Designing a minibinder against the recombinase RecT

This site on RecT from Actinomycetes posed a mixed chemical problem. An exposed strand edge offered backbone hydrogen bonds, the neighboring helices presented a hydrophobic surface, and a cluster of lysines and arginines lay alongside. A 63-residue binder had to accommodate all three. Every structure and binding outcome here was computed, and none was measured experimentally.

Target: MTAKDLTQRVASKAQAASAGRAPAKQAAASAAPTLAQFVESMHGEIARALPDHVSPDRIARIALTELRKVRHLAECTQASFGGALMTCAQLGLEPGGALGEAYLLPFFNKERRAYEVQLIIGYQGMIRLFWQHPLAAGLDAQTVYEADEFEYAYGLDPVLRHVPSMAADRGRPVAYYAVARLKNGGSAFVVLSPGDVERVRQRSKAKSSGPWRTDYDAMARKTAIRQLFKLLPKSTELAHAVAHDGTVRRDLSAEGIDAAPDYIEGETVDADEAEGDEAGDGSGGE

Starting design: MSGGYRIRRLEVEVEDEDGNRTVEVTVYFLFDDDDDDEEDEDEDLEFMREIIKDILYRRIFGR

Backbone model:
Amino acid sequence: MTAKDLTQRVASKAQAASAGRAPAKQAAASAAPTLAQFVESMHGEIARALPDHVSPDRIARIALTELRKVRHLAECTQASFGGALMTCAQLGLEPGGALGEAYLLPFFNKERRAYEVQLIIGYQGMIRLFWQHPLAAGLDAQTVYEADEFEYAYGLDPVLRHVPSMAADRGRPVAYYAVARLKNGGSAFVVLSPGDVERVRQRSKAKSSGPWRTDYDAMARKTAIRQLFKLLPKSTELAHAVAHDGTVRRDLSAEGIDAAPDYIEGETVDADEAEGDEAGDGSGGE
Amino acid sequence: MSGGYRIRRLEVEVEDEDGNRTVEVTVYFLFDDDDDDEEDEDEDLEFMREIIKDILYRRIFGR
């Protein structure tokens, strides 16, 4: 069953709800079904899409709550809402923004002259997606302080060992690291010095405001996690090759993790999308 | 001096083993002001594309 098939089945269900089946069902749906009724009708499909540990009832309740809370969301087409909600469920993310994982937001599509729901994934959603990587067994990021025991080495026999001090005052930060553990027993990690983090901060457009000013250590750990992602297998096939080797291995500095050349896809396909973001009155284009 | 955050669009295409069915999904990623290095964003998106592609393949095609 494909996502197009799921989208088509959602659209068919919406059509059936409005067109009716039995006369009594038709009469009950003589008022066009709301998105809320549509979400409730999707419960079985949501349940089949979710990982076992995620409650379909909770996802549906959050979606219904967001329909009341987010301006223009109830005006979105049923097909777009169903598709975005199903994608969110398939990815195992919680919508609604409370966890910072995912958001269901209306975007105005000028060509179709309709609001359409788009799925937006936040930072916590990226972390949750990482945990679904077939080899992922653990992800951690920590600040190392002066009083801590800490040893690390790259190379053929990599080492990362950190014993946080139990002292009330651990001193100043001296390093930040992120580490991923893989189910095959391998691991990958990135260690950043305060100087490495400062160079990243200096490139930030918000370097003197926002989180860099209010919570520098958290931003440093986030930086380490993002750089760690560059070391991890990009696909299941690559993960198998790495598993035979036993570790994910690249000798790295923050500057040596420079990217694959460029993946600049998210580009400007629709001028009205660029103008119709959250800017202004939400009308795009003009 | 762009603003408080950026939203990057990602299109993910998943095909069954025979190539007979193709599923295309669009998601967006939220990057705030502290994620201003576009080259790092591109790498993050590529990493996320592979993960999402694997997840959707398994959920849709039963892998």
């Amino acid at each position: 069953m494909t996502a197009k098939d799921l989208t088509q089945r959602v659209a068919s269900k919406a059509q059936a709800a409005s067109a009716g089946r039995a006369p009594a069902k038709q009469a009950a749906a003589s008022a066009a079904p709301t998105l809320a009724q549509f979400v409730e009708s999707m419960h079985g499909e949501i349940a089949r899409a979710l990982p076992d540990h995620v409650s379909p009832d909770r996802i549906a309740r959050i979606a219904l709550t967001e329909l009341r809370k987010v301006r223009h969301l109830a005006e979105c087409t049923q097909a777009s809402f169903g598709g975005a909600l199903m994608t969110c469920a398939q990815l195992g993310l919680e919508p609604g923004g409370a966890l910072g994982e995912a958001y269901l937001l209306p975007f105005f599509n000028k060509e179709r002259r309709a609001y359409e729901v788009q799925l937006i994934i936040g930072y916590q959603g990226m972390i949750r997606l990482f945990w679904q990587h077939p080899l992922a067994a653990g992800l951690d990021a920590q600040t190392v302080y002066e009083a801590d025991e800490f040893e690390y080495a790259y190379g053929l026999d990599p080492v990362l060992r950190h014993v946080p001090s139990m002292a009330a005052d651990r001193g100043r930060p001296v390093a930040y690291y992120a580490v991923a553990r893989l189910k095959n027993g391998g691991s990958a990690f990135v260690v950043l010095s305060p100087g490495d983090v400062e160079r990243v901060r200096q490139r930030s457009k918000a370097k003197s405001s926002g989180p860099w000013r209010t919570d520098y250590d958290a931003m440093a750990r986030k930086t380490a996690i993002r750089q760690l992602f560059k070391l991890l297998p990009k696909s299941t096939e690559l993960a198998h090759a790495v598993a035979h080797d036993g570790t994910v291995r690249r000798d790295l500095s923050a500057e040596g993790i420079d990217a694959a050349p460029d993946y600049i896809e998210g580009e400007t396909v629709d001028a009205d999308e660029a103008e119709g973001d959250e800017a202004g009155d939400g009308s795009g284009g003009e | 001096m762009s603003g408080g955050y950026r939203i990057r669009r990602l299109e993910v295409e998943v095909e069954d083993e025979d190539g007979n069915r193709t599923v295309e999904v669009t998601v967006y990623f939220l990057f705030d002001d502290d994620d201003d290095d576009e080259e790092d964003e591109d790498e993050d998106l590529e990493f996320m594309r592979e993960i999402i592609k694997d997840i959707l393949y398994r959920r849709i095609f039963g892998r």

The starting binder paired its second strand with target L119 and I121, laid its helix across target L91, M126 and L129, and reached target K222 and R226 with an acidic stretch.

Variant 1. Under I7L/F31M, predicted affinity for the target went up. In the binder's first strand, I7 had only grazed target I120, whereas leucine packed against I120 and A14. In the second strand, F31 had rested on target R226, but methionine found no stable partner. The pose also moved, bringing binder Y5 against target L6, R9 and K13. Neither swap could be credited alone, and both were carried forward.

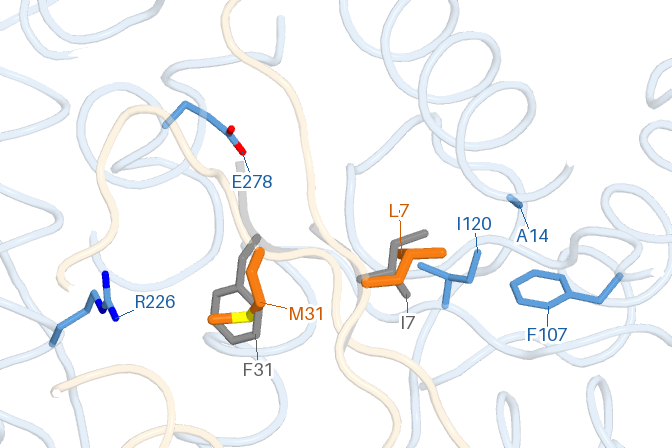
I7L/F31M near target A14, F107, I120 and R226, with old side chains gray, new ones orange and target residues blue. Dashes in these pictures mark polar contacts in a single prediction; the text follows the consensus of the predictions, so the two can differ.

Variant 2. The verdict on L7I/R58Y was reduced predicted binding. Restoring isoleucine gave up the packing on target A14 and loosened that on I120. In the binder helix, position 58 traded a glancing contact with target Q132 for one with A239, and binder F47 lost target H133. Either swap could have been responsible, and neither was kept.

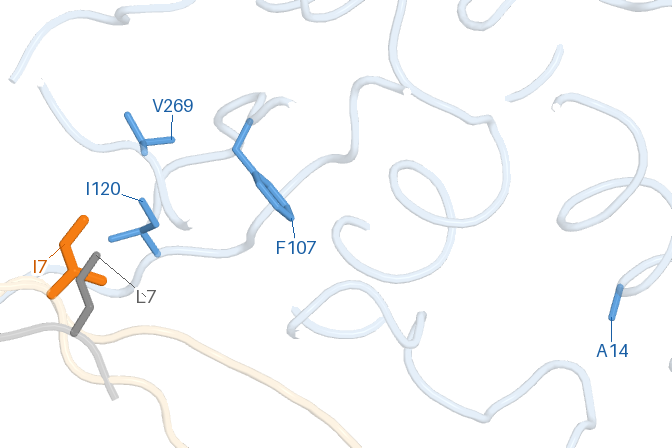
L7I with target A14, F107, I120 and V269.

Variant 3. The D44M variant, set against the best design so far, was a stronger predicted binder. In the binder helix, aspartate had formed a salt bridge with target R226. Methionine instead packed on target M126, F229 and R226, while binder D32 picked up a salt bridge to that arginine as the pose shifted. The flexible, nonpolar side chain probably extended the hydrophobic interface without leaving the charge unpaired. This became the best design so far.

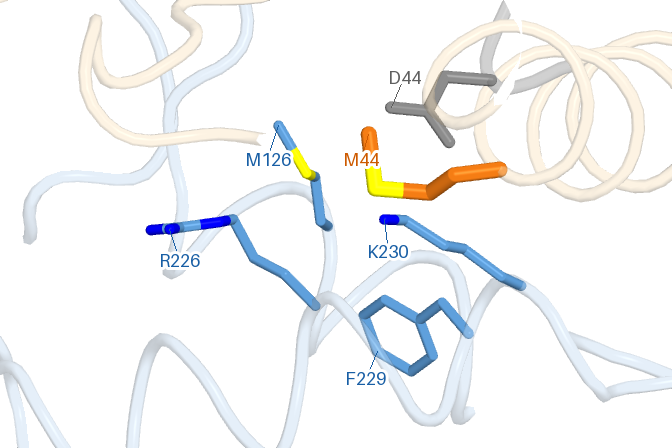
D44M with target M126, R226, F229 and K230.

Variant 4. Under E15L/R58Y, modelled affinity went down. Binder position 15, in the first strand, had no lasting target contact with either side chain, and tyrosine lost the light touch of R58 on target Q132. Binder F47 again left target H133, and binder M48 left target L129. Sharing R58Y with variant 2 made that swap a suspect, though it was not isolated. The pair was dropped.

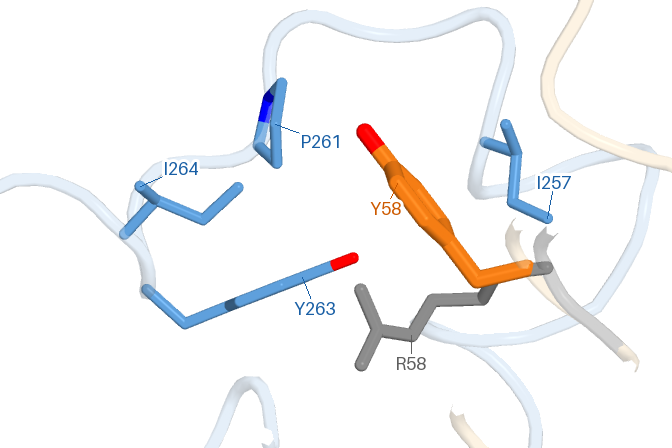
R58Y, with the old binder laid onto the new pose, and target I257, P261, Y263 and I264.

Variant 5. The verdict on D35E/G62L was essentially unchanged predicted binding. The longer acid in the binder loop moved its salt bridge from target R226 to K230, apparently an even exchange. Position 62, near the binder's end, stayed free of the target. The best design so far stood.

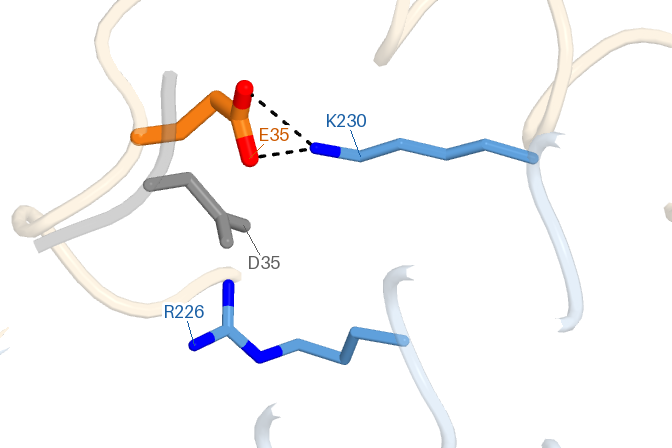
D35E with target R226 and K230.

Variant 6. The F47D/I60V variant was a weaker predicted binder and was set aside. From the binder helix, F47 had packed on target F130, H133, F229, L232 and P233, whereas aspartate only brushed F229 and K230. Binder position 60 skimmed target Q90 both before and after. Replacing an aromatic ring with a small charge in this largely nonpolar pocket was the likelier cause, although the swaps were not separated.

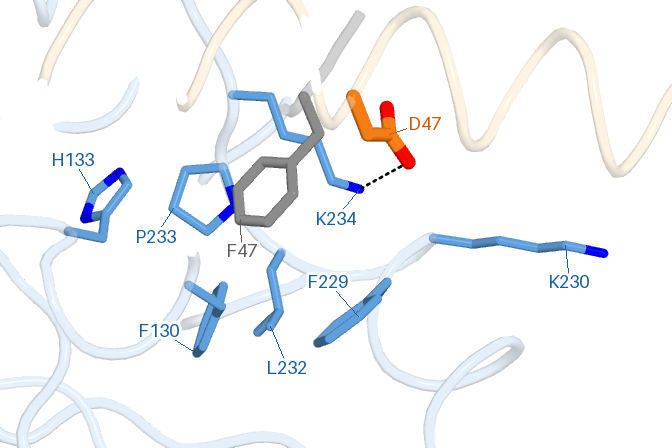
F47D with target F130, H133, F229, L232 and P233.

Variant 7. Under E43I, computed affinity held steady. This glutamate in the binder helix had made only marginal contact with target K230 and K234, and isoleucine packed on P233. Unlike at neighboring position 44, trading an acid for a nonpolar residue brought no clear return, and E43 stayed.

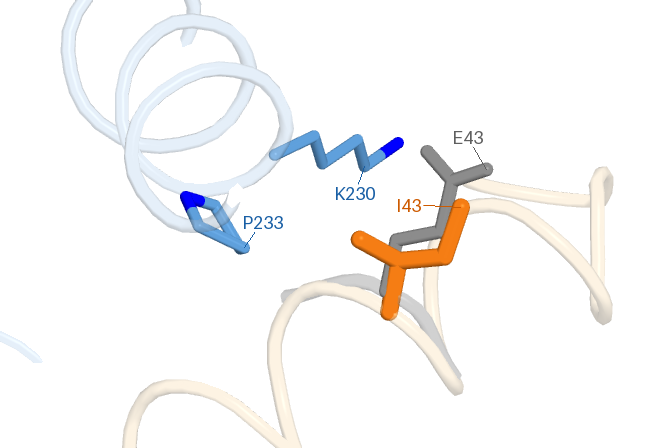
E43I with target K230 and P233.

Variant 8. The verdict on L7Y was no real change in predicted binding. The larger ring kept the contact with target I120 and added F107, I264 and V269. There was evidently room for it, but the contacts did not explain why broader packing earned nothing. Leucine was retained.

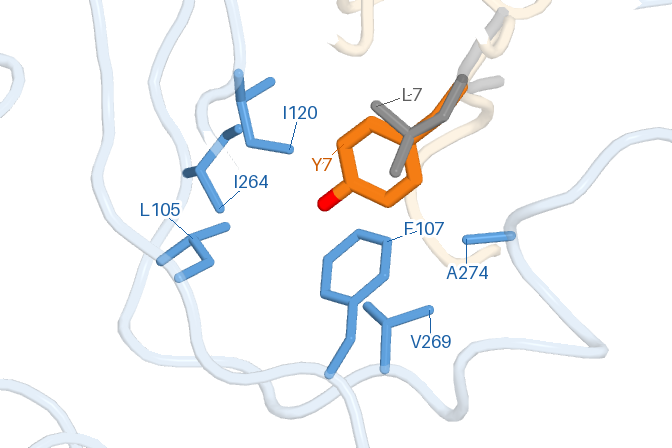
L7Y with target F107, I120, I264 and V269.

Variant 9. The D35E variant, now without a second swap, was an equivalent binder in the prediction. Glutamate bridged to both target R226 and K230, where aspartate had reached only R226. Salt bridges on an exposed loop compete with water, which may have limited the return. The swap was not adopted.

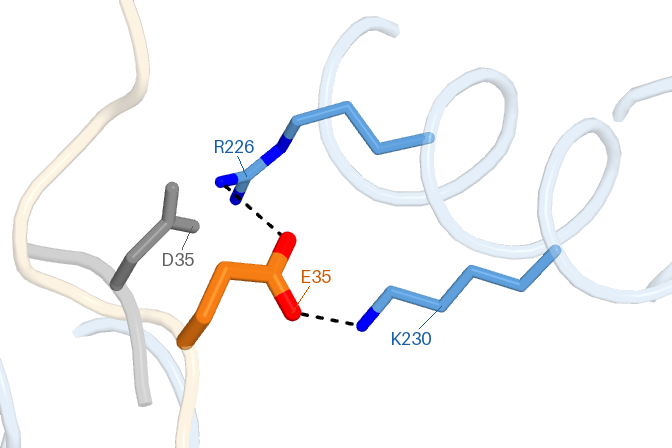
D35E with target R226 and K230.

Variant 10. Under D36E/G62L, expected affinity stayed about level. The binder's loop acid went from a salt bridge with target R203 to simple packing against it, and L62 again found no steady partner. That salt bridge seemed dispensable, but neither swap was carried forward.

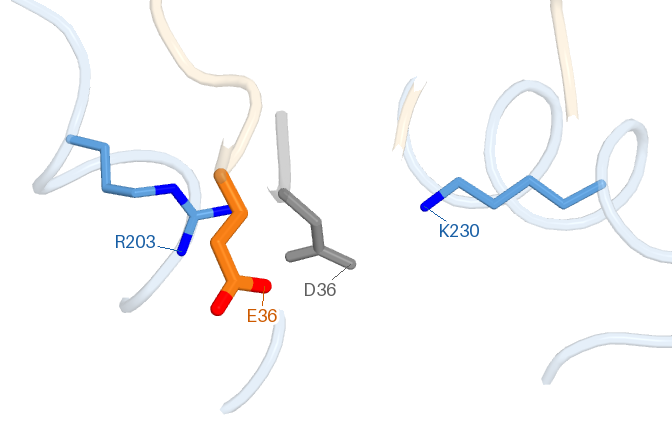
D36E with target R203 and K230.

Variant 11. The verdict on F29M/E43D was unchanged modelled binding. On the binder's second strand, methionine preserved the packing of phenylalanine on target I121 and M126 but lost L129. Binder D43 gained a salt bridge with target K234. The effects may have been small or may have cancelled, and both swaps were left out.

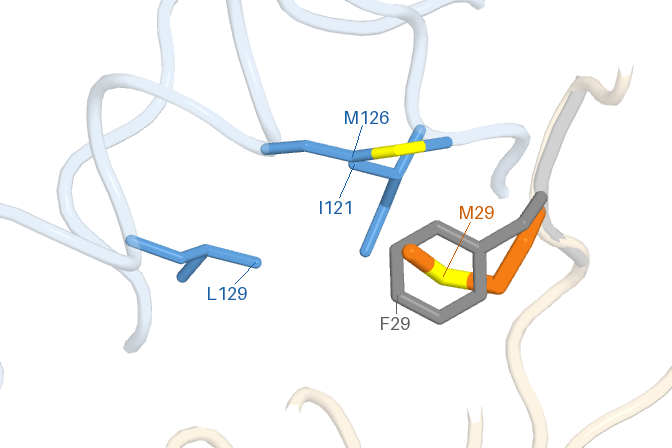
F29M with target I121, M126 and L129.

Variant 12. The I52D variant was a far weaker predicted binder than the best design so far. Isoleucine in the binder helix had packed on target L91 and L129. With aspartate, the complex could not be placed with confidence, so its contacts were unknown. Burying a carboxylate against leucines would strip away its water without offering a countercharge, a plausible reason for the loss. I52 stayed.

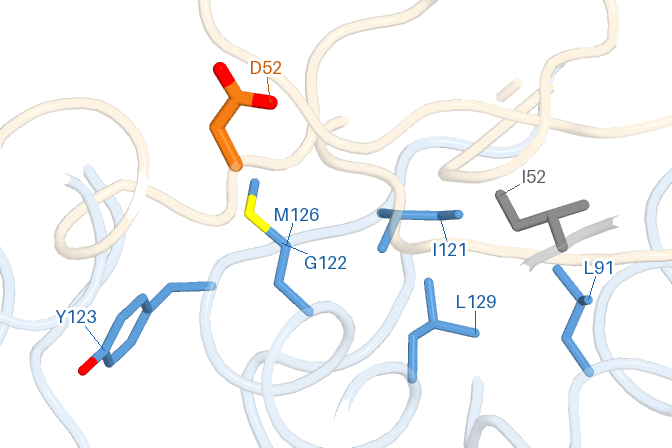
I52D, laid onto the earlier design's pose, with target L91, I121, M126 and L129.

Variant 13. Under R9K/D35E, predicted affinity held steady. Binder position 9, in the first strand, engaged the target with neither basic residue. Binder E35 again exchanged target R226 for K230, suggesting that either partner would serve. Nothing was carried forward.

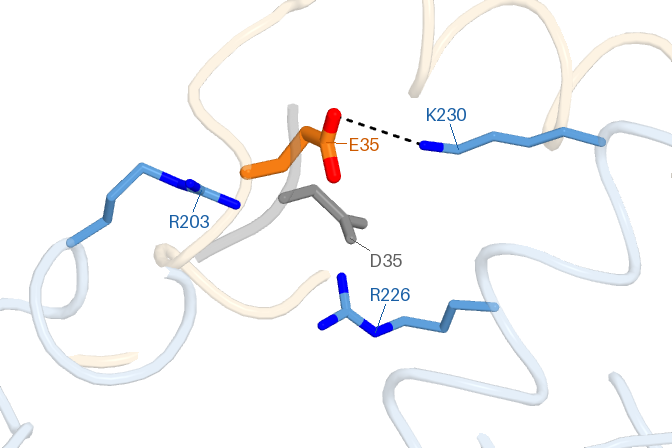
D35E with target R203, R226 and K230.

Variant 14. The verdict on Y5F/K53H was similar computed binding. In the binder's first strand, Y5 had packed on target I264 and hydrogen-bonded to E267. Phenylalanine, lacking the hydroxyl, lay against target R9, V10 and K13 instead, with a backbone hydrogen bond to K13. Position 53 in the binder helix made no persistent contact either way. The pair was not kept.

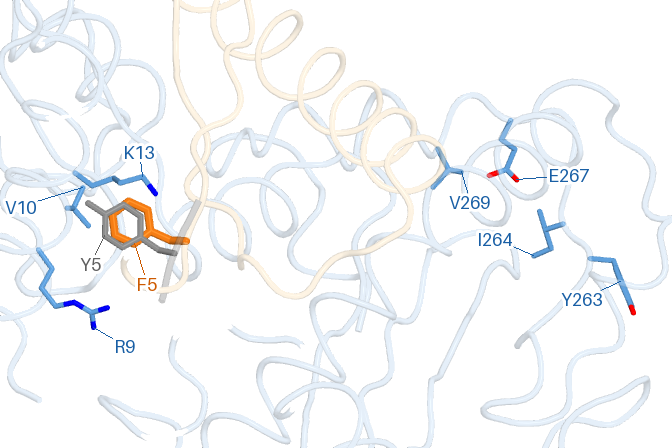
Y5F with target R9, V10, K13, I264 and E267.

Variant 15. The R59K variant was predicted to bind about as well as the best design so far. Late in the binder helix, lysine preserved the packing on target Q90 and moved the hydrogen bond from the backbone of Q90 to that of target A49. Either long, basic side chain appeared adequate, and arginine remained.

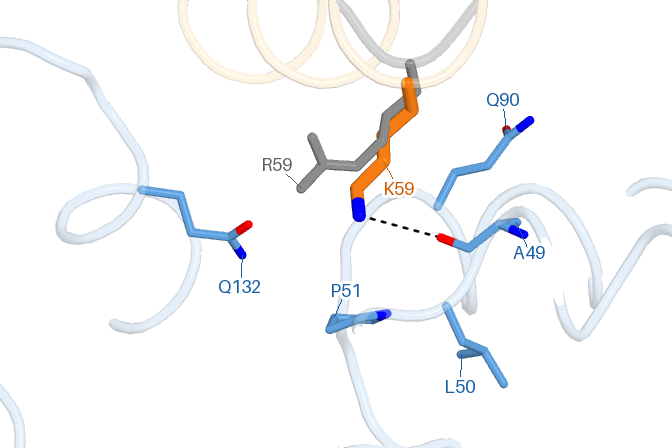
R59K with target A49, P51, Q90 and Q132.

Variant 16. Under R9P, modelled affinity was little changed. Binder R9 had lacked a steady partner, while proline packed on target P261. Proline often disrupts strands, so the new contact may have offset a backbone cost, or both may have been minor. It was not adopted.

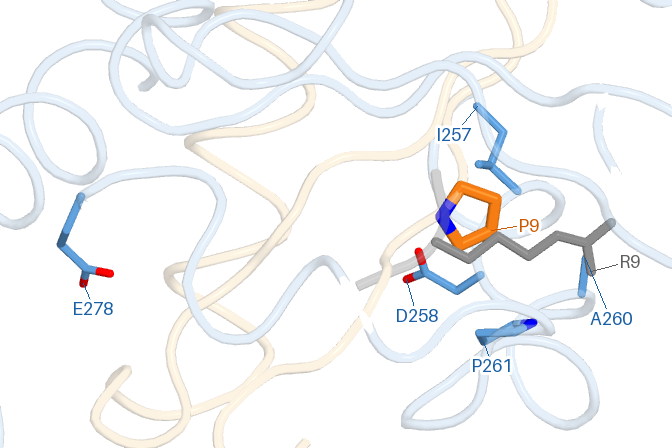
R9P with target I257, D258, A260 and P261.

Variant 17. The verdict on Y5F alone was unchanged predicted binding. The ring again left target I264 and E267 for R9, V10 and K13. The tyrosine's hydrogen bond therefore seemed replaceable by packing elsewhere, and the best design so far stood.

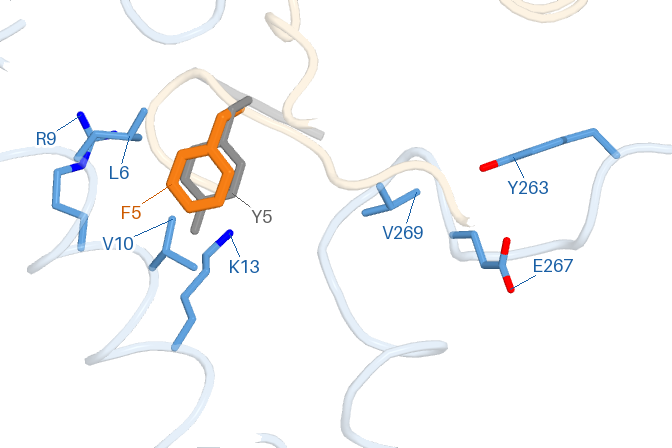
Y5F with target R9, V10, K13 and E267.

The best design overall was variant 3, carrying I7L/F31M/D44M. It was predicted to bind better than the start, with a confidently modelled interface.

Final design: MSGGYRLRRLEVEVEDEDGNRTVEVTVYFLMDDDDDDEEDEDEMLEFMREIIKDILYRRIFGR

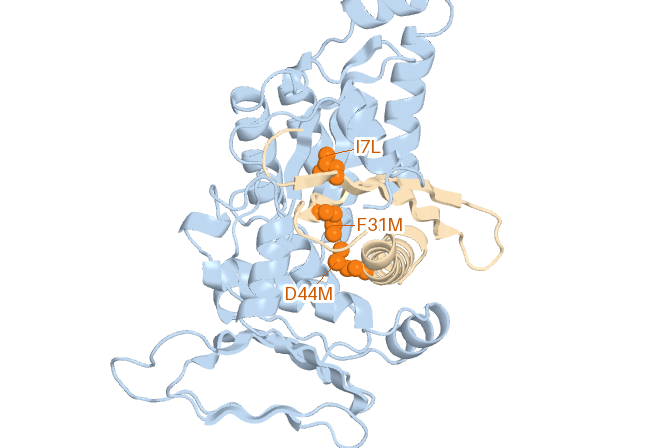
The final complex, with the target pale blue, the binder pale orange and side chains that differ from the start as orange spheres.

The predictions favored a continuous hydrophobic face on the binder helix: methionine at 44 against target M126, R226 and F229, isoleucine at 52 against target L91 and L129, and probably an aromatic ring at 47 among target F130, F229 and L232. Binder M48, I51, I55 and L56 completed that face, and binder Y28 and L30 paired with the backbone of target L119 and I121, though none of these was varied.

Around this core, the predictions allowed more latitude. Leucine or tyrosine served at binder position 7, tyrosine or phenylalanine at 5, and arginine or lysine at 59. The acidic stretch from binder D32 to D36 complemented target R203, K222 and R226, but lengthening the acids at 35 or 36 brought no gain. The predictions argued against putting an acid into the hydrophobic face, most clearly at 52, and more tentatively against tyrosine at 58.